# Side-chain replacements in a nanobody against a Herpetosiphon DUF427 protein

The target was a DUF427 domain-containing protein from Herpetosiphon.

Target sequence: MLREISIKAKHDNATLAKGIETQSVFRLEGNWYFDQAAVDMHNLRVTERTYVCPHKGTCFWIDLVTDAGVVADVGWVYTIVKPNYEHIKDKIAFYGGNRHATAEA

Starting nanobody, numbered sequentially rather than by an antibody scheme: QVQLVESGGGLVQAGGSLRLSCAASGIDIRSFLMAWYRQDPGKQRALVARINGLGLIYYDDSVKGRFTISRDNAKNTVHLQMNSLKPEDTAVYYCNADRSLDNLNYWGQGTQVTVSS

All structures and changes in binding described here were computed, not measured.

## CDR1 and CDR2

With D28M swapped in, the nanobody ended up a weaker predicted binder than the template, meaning the best design so far, here the starting sequence. Asp28 in CDR1 had only grazed target His42, and methionine found no steady partner. Binder Ser31 also lost its hydrogen bond to target Asp40, so the cost may have come from a disturbance elsewhere in the loop.

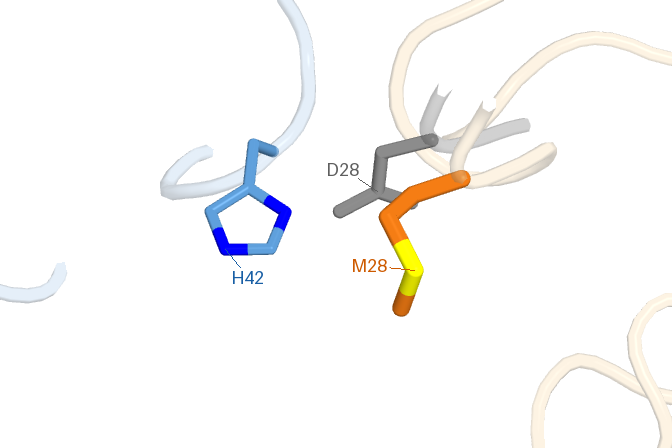
D28M beside target His42, with the old side chain in gray, the new one in orange and target residues in blue. Here and below, any dashes link polar atoms that lie close in one sampled model; the discussion ignores those that don't recur across predictions.

The L56F candidate was predicted to bind far more weakly than the template. Leu56 in CDR2 had rested against target Val77, whereas with phenylalanine the nanobody could not be placed reliably. Both side chains are hydrophobic, which suggested that the size or shape of the ring was the difficulty.

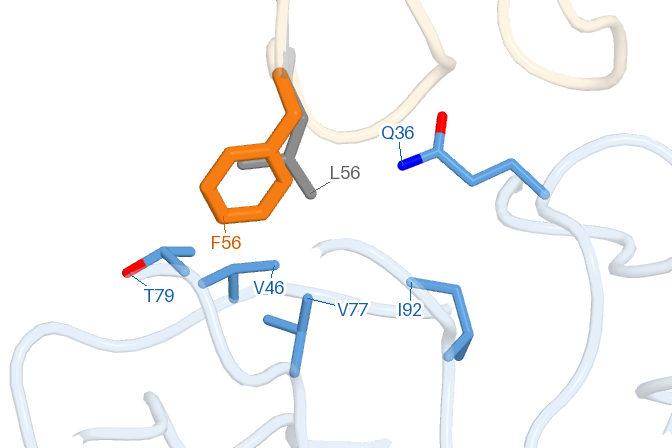
L56F with target Gln36, Val46, Val77, Thr79 and Ile92.

The computed effect of R50W on binding was a large reduction. Arg50 in CDR2 had made only marginal contact with target Gln36, and the candidate had no well-defined binding mode. So small a contact did not explain the loss, although a rigid indole may have been hard to fit where a flexible, charged chain had been.

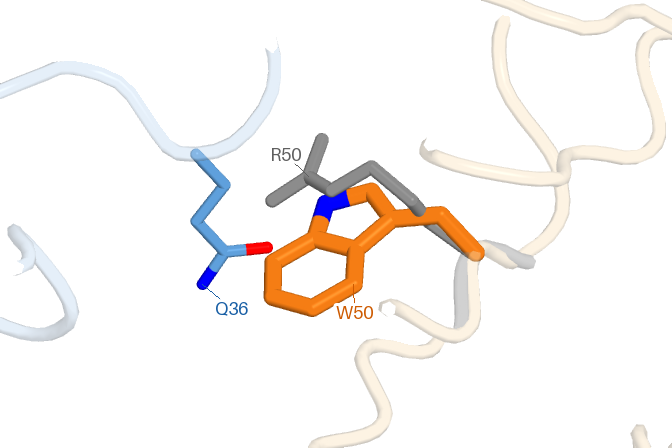
R50W laid onto the template's pose, near target Gln36.

## The CDR3 loop

Applied to the template, R99Q strongly disfavored predicted binding. Binder Arg99 had lain against target Asp40 and formed a salt bridge with it, and the glutamine candidate gave no dependable complex. Glutamine can form hydrogen bonds but carries no charge, so the ion pair probably mattered in this template.

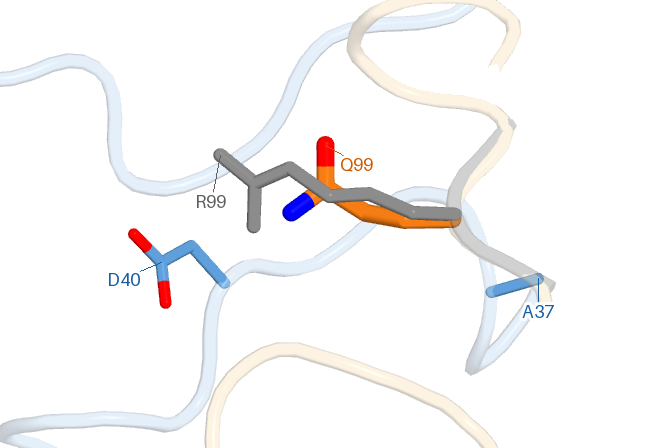
R99Q with target Ala37 and Asp40.

Swapping in L101A left a far weaker binder in the prediction. Binder Leu101 had packed against target Thr15, Ala17, Ala38 and Val39, with a main-chain hydrogen bond to target Ala37. With alanine, the nanobody's position became uncertain. A methyl group presumably covered too little of this surface to hold the loop in place.

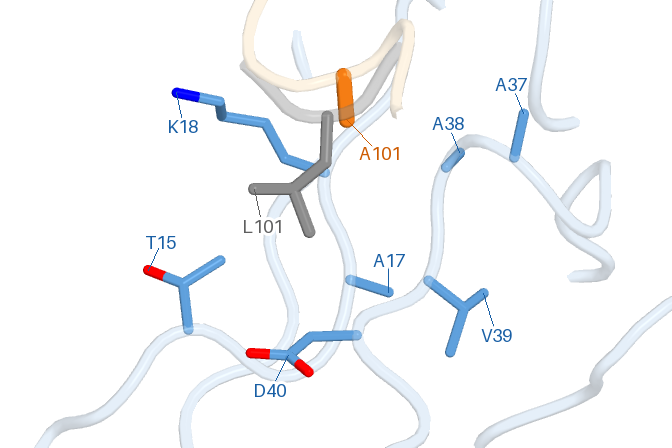
L101A with target Thr15, Ala17, Lys18 and Ala37 through Asp40.

The S100I candidate was modelled as a much weaker binder than the template. Binder Ser100 had sat against target Ala37, sharing a main-chain hydrogen bond with it and making further hydrogen bonds to the target backbone at Ala37 and Ala38. No convincing arrangement emerged for isoleucine, which lacks the hydroxyl and was probably too bulky for so close an approach.

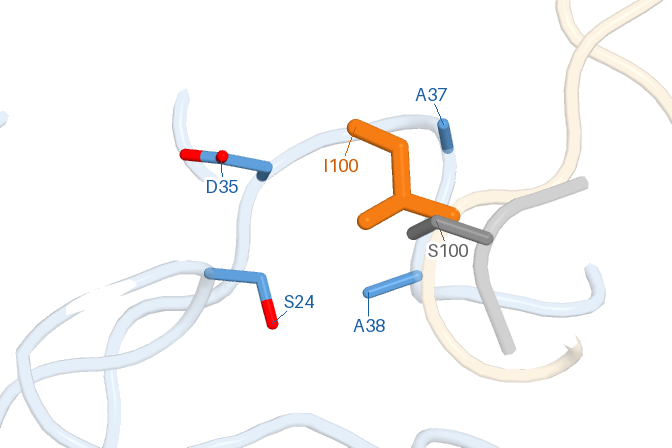
S100I laid onto the template's pose, with target Ser24, Asp35, Ala37 and Ala38.

Judged against the template, the predicted effect of L104A was a large improvement. Neither leucine nor alanine at this CDR3 position touched the target steadily, and binder Arg99 lost its packing against target Asp40, so the contacts did not account for the gain. The smaller side chain may have let the loop settle more favorably. This candidate became the template.

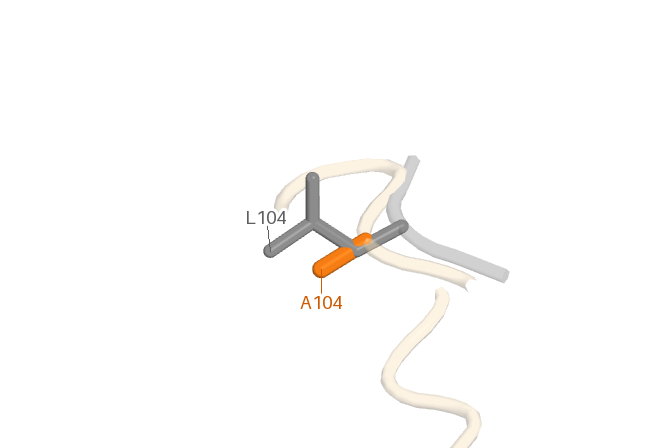
L104A, with no target residue close enough to be drawn.

Applied to the new template, D98L favored predicted binding. Binder Asp98 by then only brushed target Ala37, whereas leucine packed against it. A nonpolar side chain plausibly suited the alanine methyl better than a carboxylate, which is costly to withdraw from water. D98L was carried forward with L104A.

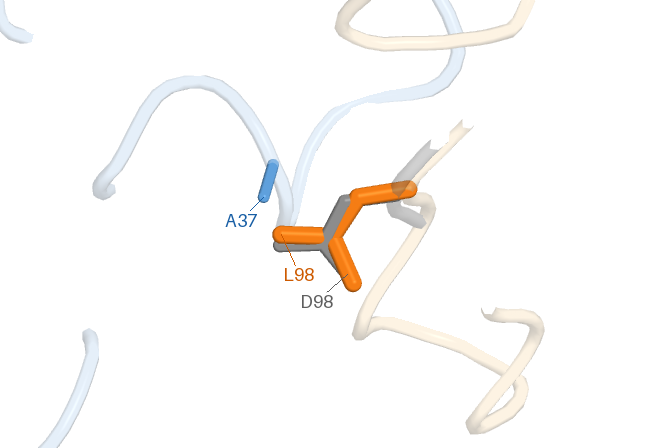
D98L beside target Ala37.

## CDR2 and the target surface facing it

Once N52M was swapped in, the nanobody was expected to bind far more weakly. Binder Asn52 had hydrogen-bonded to target Gln36 while packing against Gln36 and Met41. Methionine kept that packing and reached target Val39, but gave up the hydrogen bond. Elsewhere, binder Asp28 gained a hydrogen bond to target His42, and binder Leu101 lost its packing against target Ala17. The added contacts apparently could not stand in for a well-placed amide.

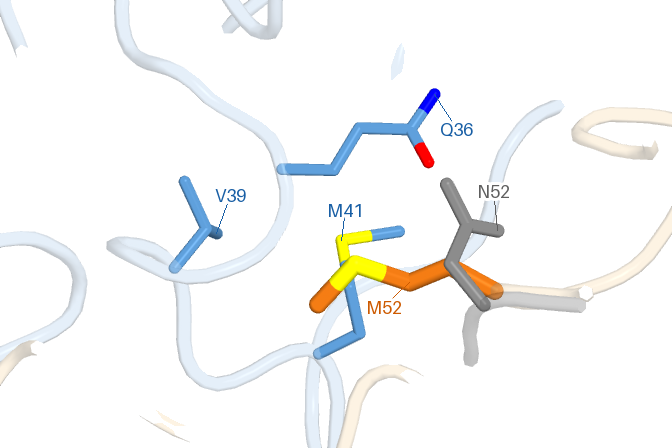
N52M with target Gln36, Val39 and Met41.

The L56Y candidate was a far weaker predicted binder than the template. In this template, binder Leu56 only skimmed target Gln36, Val77, Thr79 and Ile92, while tyrosine packed against Val77 and Thr79. The contacts alone did not explain the loss, but together with the phenylalanine result it suggested that aromatic rings fitted poorly here.

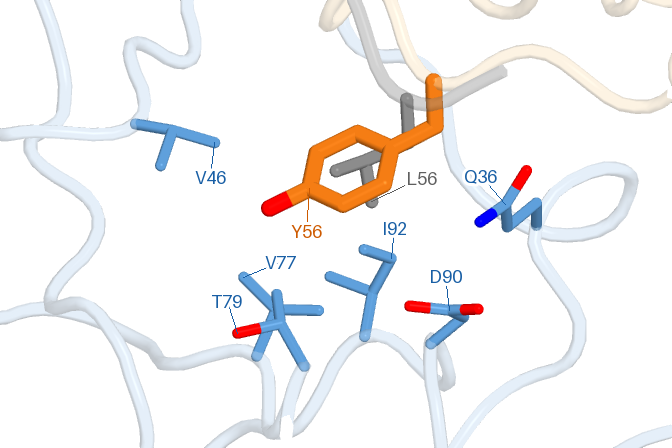
L56Y with target Gln36, Val46, Val77, Thr79, Asp90 and Ile92.

The modelled effect of L54D was a sharp reduction in binding. Binder Leu54 had occupied a largely hydrophobic patch formed by target Met41, Leu44, Arg45, Val46 and Ile62. The aspartate candidate could not be positioned with any certainty. Despite the nearby arginine, a carboxylate was probably unable to replace the nonpolar packing or repay the cost of its burial.

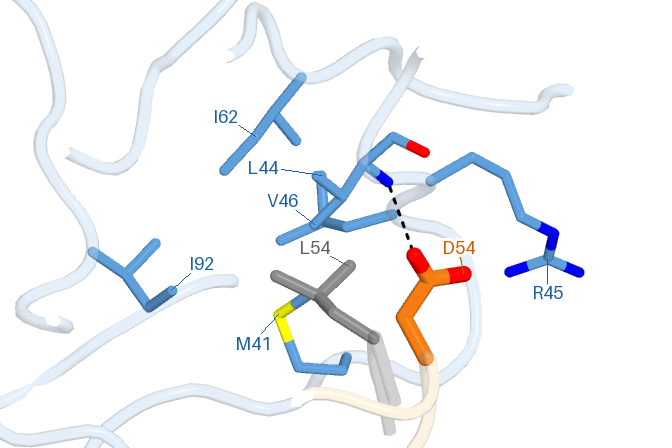
L54D with target Met41, Leu44, Arg45, Val46, Ile62 and Ile92.

Introduced into the template, L56G heavily disfavored computed binding. Glycine removed the side chain that had lightly touched target Gln36, Val77, Thr79 and Ile92, and no trustworthy complex resulted. It may also have loosened the CDR2 backbone. Since both rings had fared badly too, the position appeared to prefer a medium-sized aliphatic residue.

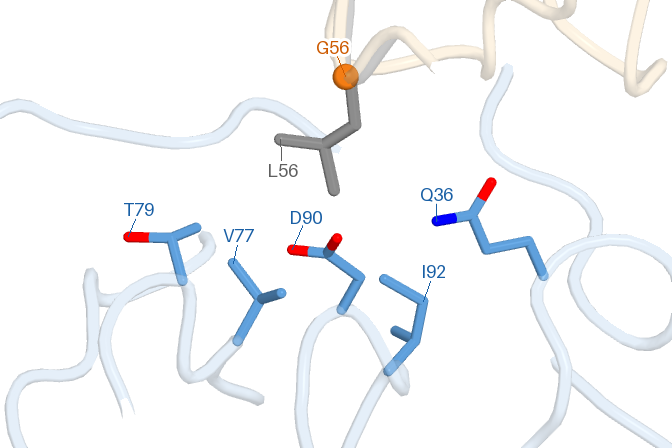
L56G laid onto the template's pose, with target Gln36, Val77, Thr79, Asp90 and Ile92.

## Nonpolar contacts of CDR3 and CDR2

With L101Q swapped in, predicted binding ended up much weaker. In this template, binder Leu101 lay against target Ala17, Lys18 and Ala38, and glutamine left the binding mode unresolved. Because glutamine is roughly as large as leucine, the result suggested that the site needed nonpolar character as well as bulk.

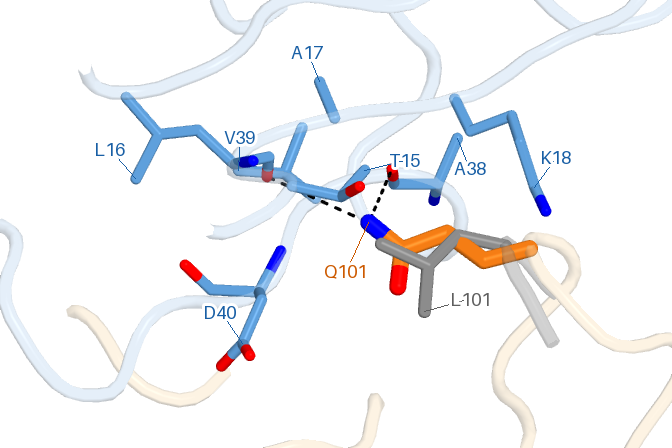
L101Q with target Thr15 through Lys18 and Ala38 through Asp40.

The L54V candidate was computed to be a weaker binder than the template. Valine retained leucine's packing with target Met41, Leu44 and Val46, but lost that with Arg45 and Ile62. The penalty was smaller than for aspartate, consistent with a side chain of suitable chemistry but insufficient reach.

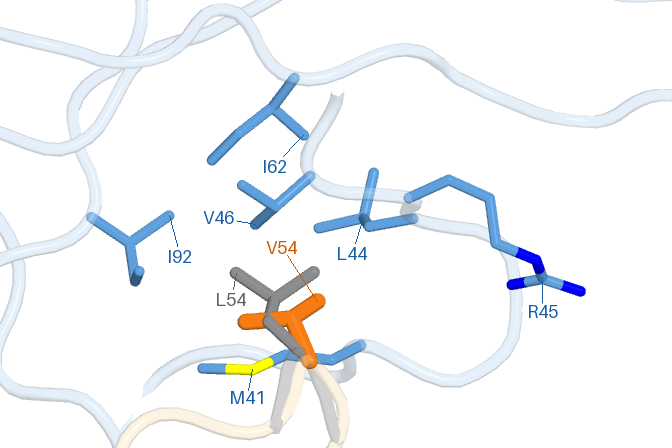
L54V with target Met41, Leu44, Arg45, Val46, Ile62 and Ile92.

The effect of L101I on predicted binding was an improvement. Isoleucine kept leucine's contacts with target Lys18 and Ala38, gave up Ala17, and added Val39 and Asp40. The two residues are isomers, so branching closer to the backbone probably gave a better fit against this target loop. The replacement was added to the template.

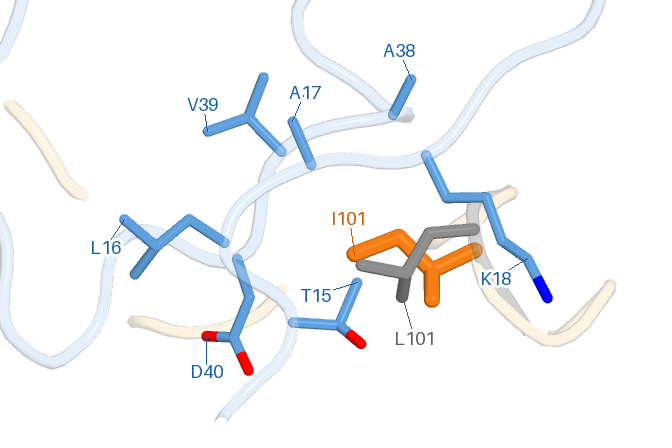
L101I with target Thr15 through Lys18 and Ala38 through Asp40.

Applied to that template, I101R was predicted to disfavor binding severely. Binder Ile101 had fitted against target Lys18, Ala38, Val39 and Asp40, but the arginine candidate found no reliable placement. Although Asp40 offered an opposite charge, a long cationic chain near Lys18 was probably a poor substitute for compact nonpolar packing. Isoleucine was retained.

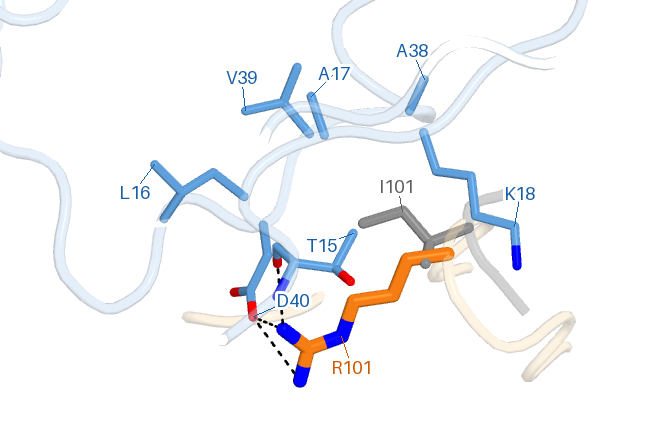
I101R with target Thr15 through Lys18 and Ala38 through Asp40.

## The interface as a whole

The best design was L104A+D98L+L101I, which was predicted to bind far better than the starting nanobody and had a confidently modelled interface.

Final sequence: QVQLVESGGGLVQAGGSLRLSCAASGIDIRSFLMAWYRQDPGKQRALVARINGLGLIYYDDSVKGRFTISRDNAKNTVHLQMNSLKPEDTAVYYCNALRSIDNANYWGQGTQVTVSS

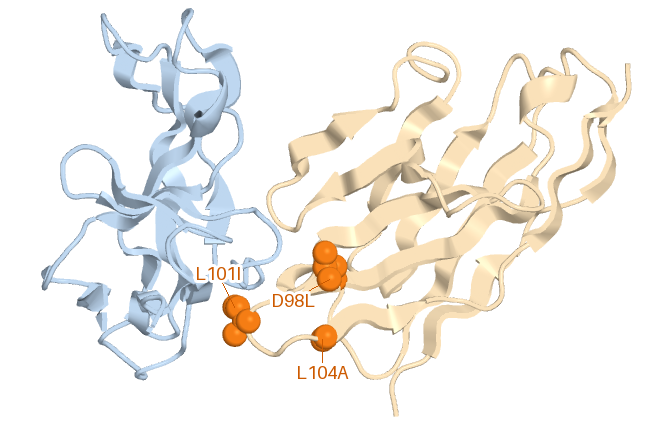
The final complex, with the target in pale blue, the binder in pale orange and the side chains that differ from the start as orange spheres.

The predictions favored a binder that held the target loop from Gln36 to His42 with hydrogen bonds and flanking aliphatic side chains. Among the nonpolar binder positions, they favored leucine at 54 to span the patch from target Met41 to Ile62, isoleucine at 101 against target Lys18 and Ala38 through Asp40, and leucine at 98 against target Ala37. Among the polar ones, they favored the small side chains of Asn52, bonded to target Gln36, and Ser100, bonded to the target backbone. Binder Arg30, Ser31 and Leu33 also engaged this loop in the final model, but were never varied.

Positions with little direct contact mattered too, as the predictions preferred alanine at binder position 104 and the original Asp28, Arg50 and Leu56. Binder Arg99 was preferred to glutamine in the starting design, although its salt bridge was not among the final contacts. The changes to avoid, by these predictions, were shortening the side chains at 54 and 101 or making them polar or charged, trading the hydrogen bonds at 52 and 100 for hydrophobic bulk, placing aromatic rings at 50 or 56, and reducing position 56 to glycine.